Engineer: An arginine stands out on this surface of the target, a transient receptor ion channel domain-containing protein from Neoptera. The design is a 63-residue minibinder with two helices.

The target sequence is: MADEKKHLDGVGLQIEGPGISFKRPVEMPNLPKSLSLEEKKYLLAVERGDAANVRRILQRAHRRHNIDMNCADSLGRGALVLAIEGENLEMVELLVVMGVETRDALLHAINSEFVEAVELLNYK

The starting binder is: QNDAGLPPEERERRYRRRRKKQLLRDAEGMLADYIRDGGSEEAIEAVRFNVRVLRAELAASAA

Modelled complex:
């Protein structure tokens, strides 16, 4: 199953649906839209390790109405992935405490060999 | 702070405790904002759990 675009299936997926229909409609609505200015500032602050600015952006109530803390950049990297790639354990802790979703970040932590982040993300 | 006389391990422990208190304030503020602004139930539950864990850890380390 290595080649994707292959198909899990290699083959057997014809029965699960019209032959892989799930890939197109669902992924299209989930493609990143243009990030708002505040979401760009948020991800940049995370990437730079600027915890004070991250806290300020996430805690402002009127701005939170227009910011998705689980937003992702054009490469699909959300805040938690950016913190893991920067090896910034304190930023990882802050984002987790603030309620950022951790679902996909564990794999990134393993692939980055960031053991402390793996332990933190796995605990919850 | 005036920690010049403290061993390095004690200075690190005090730093981590102060940082944990700040994280608790952050989580409490997010929880209040989510409740006030109508955040999703999933987000509220996650942050509420984090507040509870942080409070318990701070209480345990105070002994």
């Amino acid at each position: 199953m290595a080649d994707e675009k292959k198909h899990l299936d290699g083959v057997g997926l014809q029965i699960e649906g019209p032959g892989i229909s799930f890939k197109r409609p669902v992924e299209m609505p989930n493609l990143p839209k243009s990030l708002s200015l505040e979401e760009k500032k948020y991800l940049l602050a995370v990437e730079r390790g600027d915890a004070a600015n991250v806290r300020r952006i996430l805690q402002r109530a009127h701005r939170r109405h227009n910011i998705d803390m689980n937003c992702a950049d054009s490469l699909g990297r959300g805040a938690l992935v950016l913190a893991i790639e920067g090896e910034n354990l304190e930023m990882v802790e802050l984002l987790v405490v603030m309620g950022v979703e951790t679902r996909d970040a564990l794999l990134h932590a393993i692939n980055s060999e960031f053991v402390e982040a793996v332990e933190l993300l796995n605990y919850k | 702070q005036n920690d010049a006389g403290l061993p390095p391990e004690e200075r690190e422990r005090r730093y981590r405790r102060r940082r944990k208190k700040q994280l608790l304030r952050d989580a409490e503020g997010m929880l209040a904002d989510y409740i006030r602004d109508g955040g999703s139930e999933e987000a509220i539950e996650a942050v509420r759990f984090n507040v509870r864990v942080l409070r318990a850890e701070l209480a345990a380390s105070a002994a």

Analyst: Every structure and outcome here is computed, and none is a laboratory measurement. The starting binder has no reliable placement on the target.

Engineer: In the first round, do the binder substitutions Asp33 to Asn and Leu54 to Tyr weaken the interaction?

Analyst: Yes, the predicted interaction weakens, so the start stays. The first helix loses a charge and the second gains an aromatic ring, but neither design docks convincingly, so contacts cannot explain the difference.

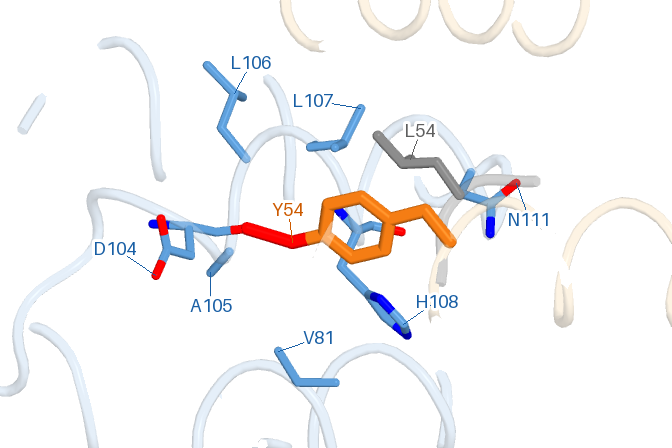
Leu54 to Tyr, with the earlier binder overlaid on the variant's pose, the old side chain gray, the new one orange, and target residues including Val81, Leu107 and His108 blue. Only one of the repeated predictions is pictured each time, with dashes for its possible hydrogen bonds; the text goes by what most predictions agree on, which may be fewer bonds.

Engineer: Should Val53 to Arg be considered a gain-of-binding variant?

Analyst: Yes, it gains predicted binding and becomes the best design so far. The binder now has a defined position, with Arg53 on its second helix resting against target Tyr123. Arginine's long chain and flat, charged tip may suit an aromatic ring that valine would struggle to reach.

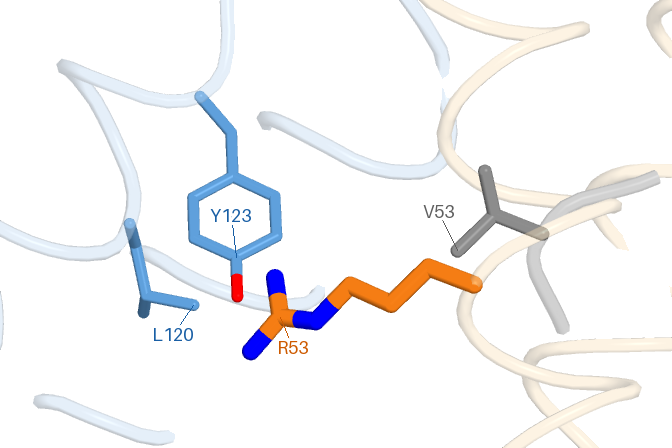
Val53 to Arg, with target Leu120 and Tyr123.

Engineer: Would Arg19 to Trp with Tyr34 to Phe be considered an affinity-maturing change?

Analyst: Yes, modelled affinity rises greatly, and both carry forward. On the first helix, Arg19 forms salt bridges with target Glu90 and Glu93 and a hydrogen bond to the Glu90 backbone. Trp19 instead lies against target Ala51, Glu90 and Leu94 and hydrogen-bonds to Glu93. Either ring at binder position 34 meets target His62. Tryptophan's ability to cover nonpolar surface while donating a hydrogen bond is a plausible reason, though the two substitutions share the credit.

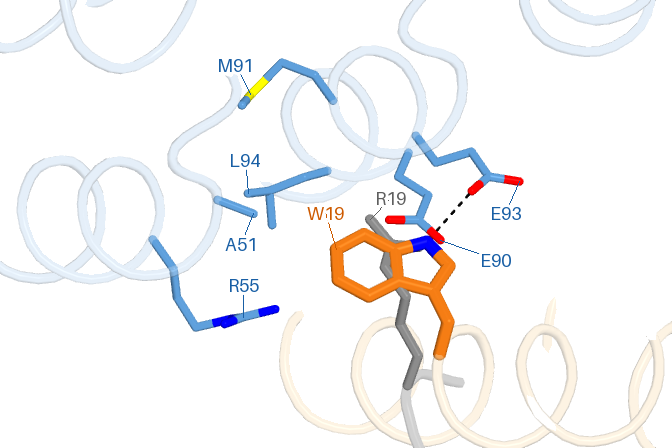
Arg19 to Trp, with target Ala51, Glu90, Glu93 and Leu94.

Engineer: Does Trp19 back to Arg, together with Gln22 to Arg, weaken the interaction?

Analyst: Yes, it is predicted to weaken sharply, and neither is kept. Arg19 recovers its salt bridges but gives up target Ala51 and Leu94. One turn along, Arg22 touches target Arg55 as glutamine does, but brings two positive charges together. Elsewhere, binder Glu42 nears the like-charged target Glu101. Repulsion and lost packing probably outweigh the second helix's added contacts with target Val96 and Val97.

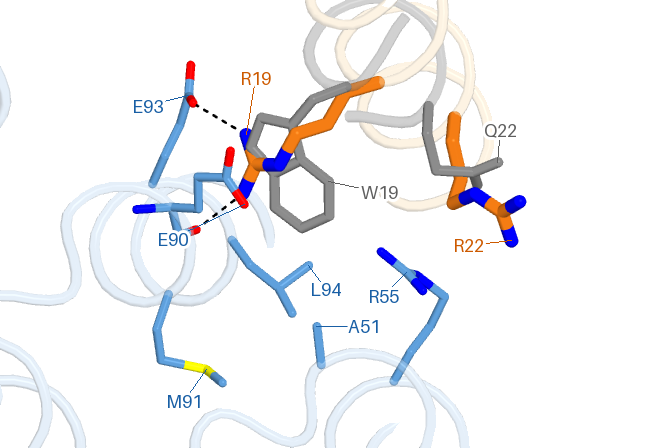
Trp19 to Arg and Gln22 to Arg, with target Ala51, Arg55, Glu90, Glu93 and Leu94.

Engineer: Is Tyr15 to Arg with Ala27 to Leu a gain-of-binding variant?

Analyst: No, it loses much of its predicted binding and is dropped. On the first helix, Tyr15 leans on and hydrogen-bonds to target Glu90, while Ala27 sits against target Val97. The variant cannot be placed reliably. Leucine may crowd that close approach, though losing the tyrosine could also matter.

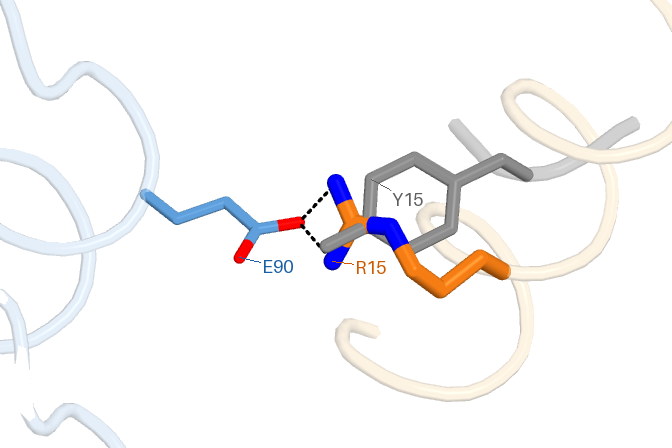
Tyr15 to Arg, with target Glu90.

Engineer: Would Ala27 to Val alone mature affinity?

Analyst: No, it severely erodes computed affinity, so alanine stays. Just two extra methyl groups leave the binder without a dependable pose. The likely reading is that the helix lies too close to target Val97 to admit a branched side chain.

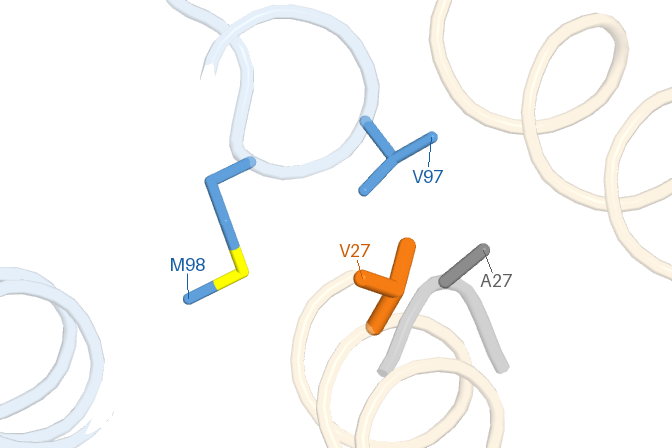
Ala27 to Val, with target Val97 and Met98.

Engineer: Does Met30 to Val weaken the interaction?

Analyst: No, the modelled interaction tightens, making this the best design so far. Both side chains reach from the first helix to target His62 and Met98, so the partners alone don't explain it. Valine may fill the space with less flexibility to lose on binding.

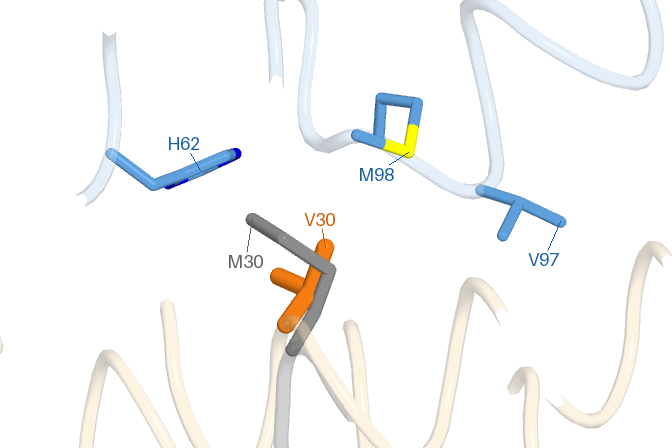
Met30 to Val, with target His62, Val97 and Met98.

Engineer: Should Val30 to Glu with Leu54 to Gly count as a gain of binding?

Analyst: No, predicted binding falls steeply, and both are discarded. No trustworthy pose remains. Glutamate would put a charge against nonpolar target Met98. Binder Leu54 only grazes target Val97, but glycine there could loosen the second helix. Either might be responsible.

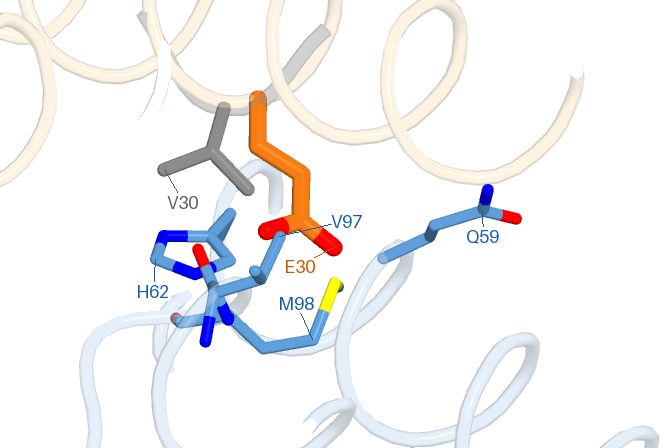
Val30 to Glu, overlaid on the earlier design's pose, with target Gln59, His62, Val97 and Met98.

Engineer: Would Val30 to Trp be an affinity-maturing change?

Analyst: No, expected affinity erodes badly, and valine remains. Tryptophan keeps target His62 and Met98, adds Leu58 and Gln59, and hydrogen-bonds to the Met98 backbone. Those extra contacts don't account for a loss. Perhaps the bulky ring strains the seating of the helix.

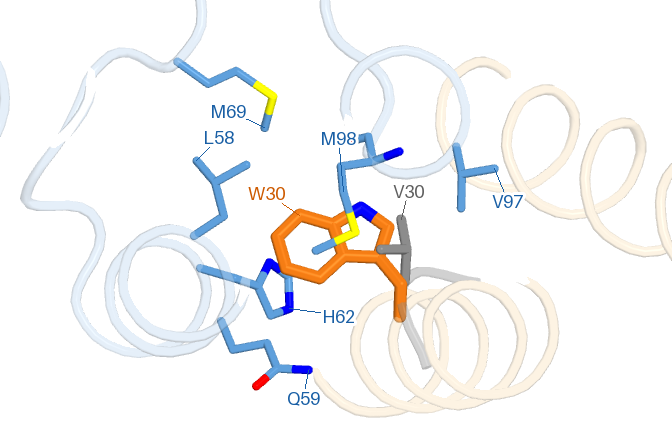
Val30 to Trp, with target Leu58, Gln59, His62 and Met98.

Engineer: Does Gln22 to Glu weaken the interaction?

Analyst: Yes, the prediction is much weaker, so glutamine stays. Glu22 does form a salt bridge with target Arg55, but its neighbours shift. Despite some new contacts, binder Trp19 loses its hydrogen bond to target Glu93, and binder Tyr15 and Asp26 stop packing against target Glu90 and Arg55, respectively. The new charge pair may cost more in surrounding fit than it returns.

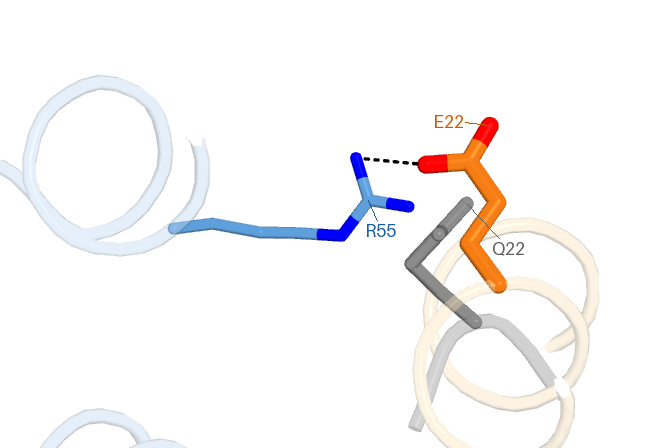
Gln22 to Glu, with target Arg55.

Engineer: Should Phe34 to His with Arg53 to Phe be considered a gain-of-binding variant?

Analyst: No, predicted binding is about level, and the best design so far stands. His34 only brushes target His62, where phenylalanine makes fuller contact, while Phe53 meets target Tyr123 as arginine does. These positions may be tolerant, or the effects may cancel.

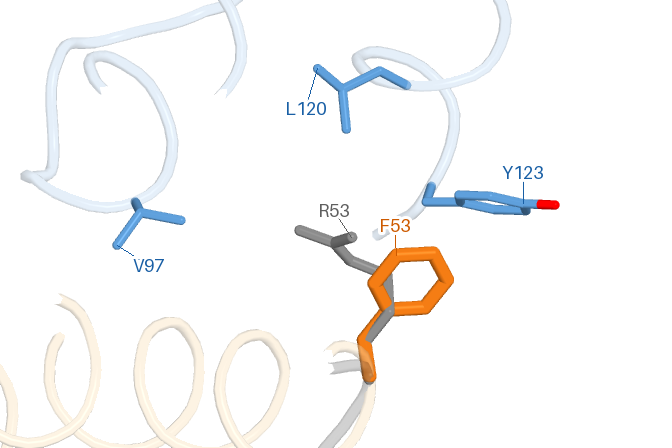
Arg53 to Phe, with target Val97, Leu120 and Tyr123.

Engineer: Would Gly39 to Lys with Asn50 to Gln mature affinity?

Analyst: Yes, computed affinity improves, and both are kept. On the second helix, Asn50 hardly reaches target Val96 and Val97, whereas glutamine, one carbon longer, settles against them. Binder position 39, in the loop, makes no lasting target contact either way. Binder Phe34 also gains target Gly99 and binder Arg36 hydrogen-bonds to the target His62 backbone, while binder Phe49 leaves target Lys124. Longer reach may help, but this round cannot separate it from an effect on the loop.

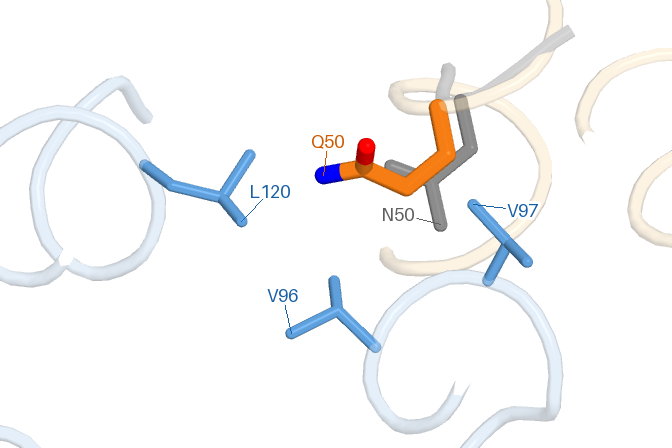
Asn50 to Gln, with target Val96, Val97 and Leu120.

Engineer: Do Trp19 to Lys and Ala27 to Ile weaken the interaction?

Analyst: Yes, the modelled interaction weakens drastically, and neither is retained. The binder's placement becomes uncertain. Lysine lacks the broad ring that covers target Ala51 and Leu94, and isoleucine probably crowds target Val97, as valine seems to.

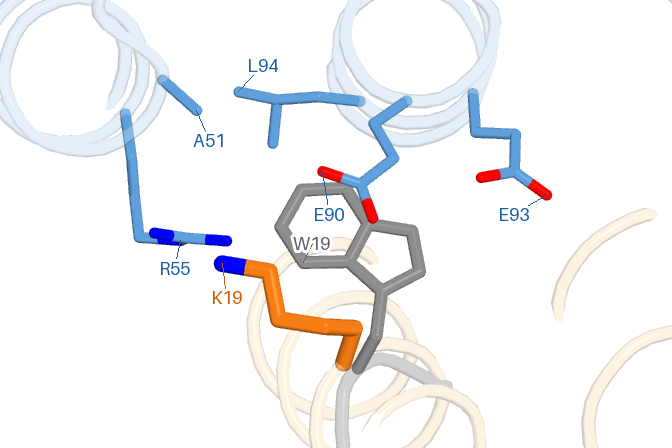
Trp19 to Lys, overlaid on the earlier design's pose, with target Ala51, Glu90, Glu93 and Leu94.

Engineer: Is Asp26 to Met a gain-of-binding variant?

Analyst: No, the predicted loss is large, so aspartate stays. From the first helix, Asp26 touches target Arg55 and Met98 and forms a salt bridge with the arginine. Methionine adds target Gln59 and Leu94 but cannot pair with that charge. Binder Tyr15, Gln22 and Arg36 also lose contacts, while binder Lys20 and Arg53 gain salt bridges to target Glu93. The pairing with Arg55 appears to help position the helix.

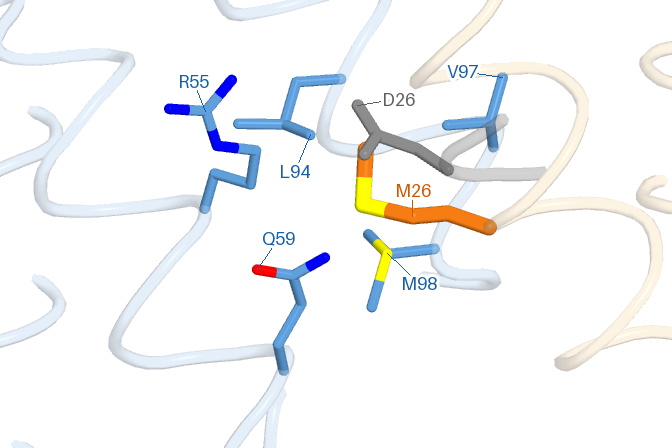
Asp26 to Met, with target Arg55, Gln59, Leu94 and Met98.

Engineer: Would Trp19 to Val with Ala27 to Phe be considered affinity-maturing?

Analyst: No, modelled affinity drops heavily, and the pair is set aside. The binder adopts a different pose, with Val19 making no sustained contact and Phe27 meeting target Ile110, Glu113 and Val115 instead of Val97. That suggests the original site no longer suits the binder.

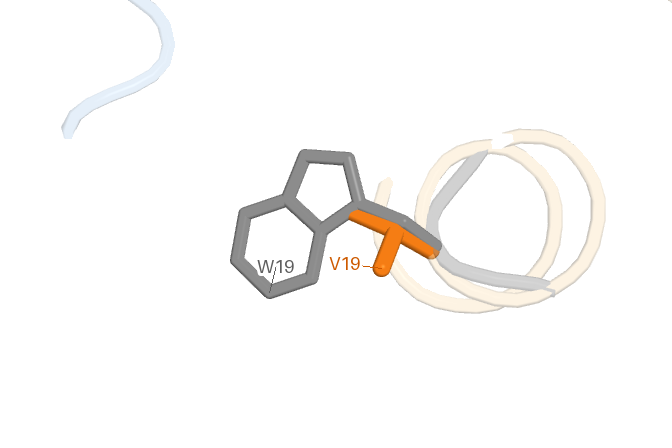
Trp19 to Val, with the earlier binder overlaid on the variant's pose and no target residue near enough to draw.

Engineer: Do Trp19 to His and Leu23 to Arg weaken the interaction?

Analyst: Yes, it is predicted to be far weaker, and neither carries forward. The variant has no credible docking position. Histidine offers less surface than tryptophan. Leu23, one turn along, rests against target Glu93 and Leu94, so arginine may bring charge to a spot that needs nonpolar packing. Their separate costs are unknown.

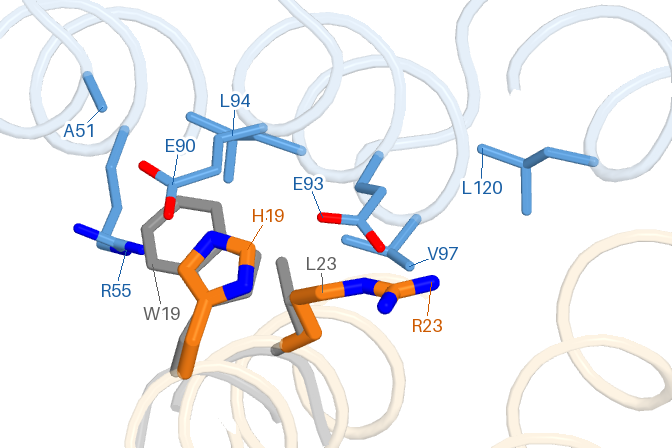
Trp19 to His and Leu23 to Arg, overlaid on the earlier design's pose, with target Ala51, Glu90, Glu93, Leu94 and Val97.

Engineer: Should Gln22 to Ile count as a gain of binding?

Analyst: No, computed binding falls sharply, so glutamine is retained. Gln22 lies along target Arg55, while the isoleucine variant cannot be positioned with confidence. A branched, nonpolar side chain may be a poor neighbour for that charge.

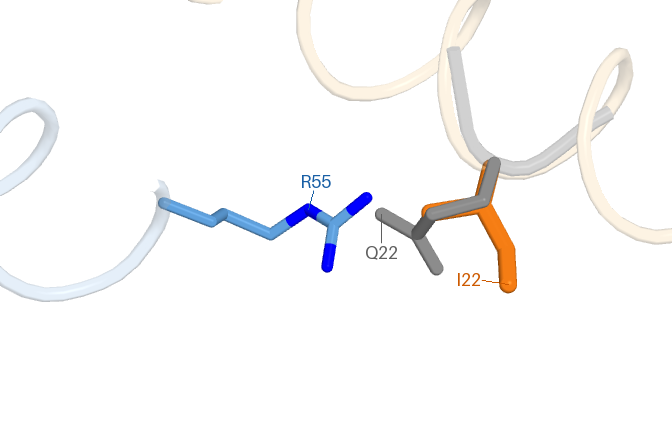
Gln22 to Ile, overlaid on the earlier design's pose, with target Arg55.

Engineer: Would Gln22 to Trp be an affinity-maturing change?

Analyst: No, it greatly erodes predicted affinity and is dropped. Tryptophan can stack on arginine, yet replacing the glutamine beside target Arg55 leaves no reliable pose. With arginine, glutamate and isoleucine also faring poorly, this position seems to prefer a slender, neutral, polar side chain.

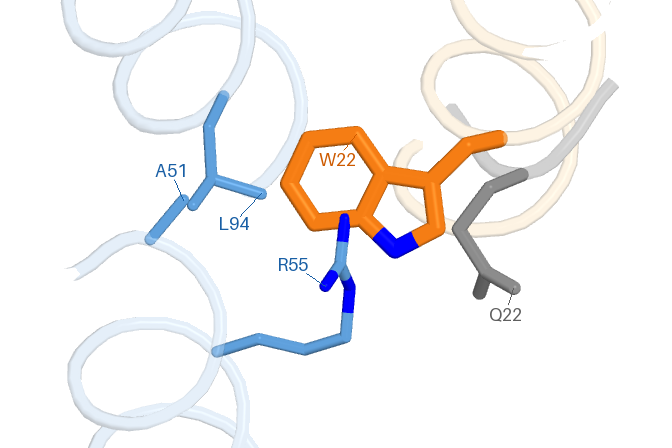
Gln22 to Trp, with target Ala51, Arg55 and Leu94.

Engineer: Which design is best overall?

Analyst: The one carrying Arg19 to Trp, Met30 to Val, Tyr34 to Phe, Gly39 to Lys, Asn50 to Gln and Val53 to Arg. It is predicted to bind far better than the start, with a confidently modelled interface.

Its sequence is: QNDAGLPPEERERRYRRRWKKQLLRDAEGVLADFIRDGKSEEAIEAVRFQVRRLRAELAASAA

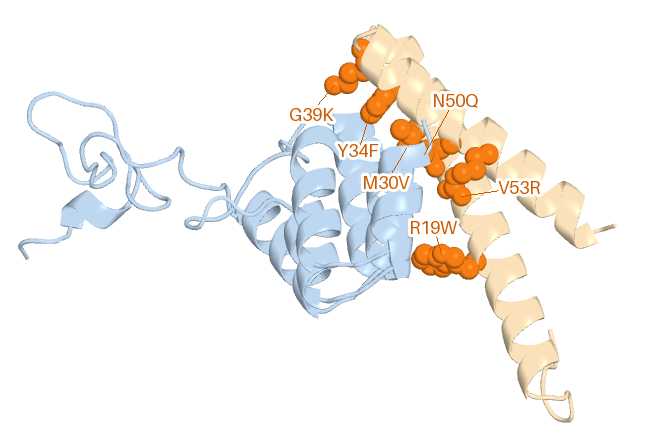
The whole final complex, with the target pale blue, the binder pale orange and side chains that differ from the start as orange spheres.

Engineer: What does this target want from a binder?

Analyst: The predictions favor a first helix seated closely over target Leu94, Val97 and Met98. On the binder, that means nonpolar Leu23, tiny Ala27 and compact Val30. Toward one end, aromatic side chains that also hydrogen-bond, Tyr15 and Trp19, meet target Glu90 and Glu93. Target Arg55 is best matched by acidic Asp26 alongside neutral Gln22.

At the other end, binder Asp33, Phe34 and Arg36 gather around target His62, and binder Asp37 hydrogen-bonds to target His65. The second helix adds Gln50 against target Val96 and Val97, and Phe49 against target Tyr123. Binder Arg53 helps when introduced, though it is not among the final design's main contacts.

The predictions disfavor enlarging binder position 27, putting a large ring at 30, trading the acid at 26 for a nonpolar chain, and placing charge or hydrophobic bulk at 22. Every variant that gives up Trp19 also fares much worse, though always with a second substitution. Extra contacts or a new salt bridge are not enough here, and the favored side chains are those that appear to fit without unsettling their neighbours.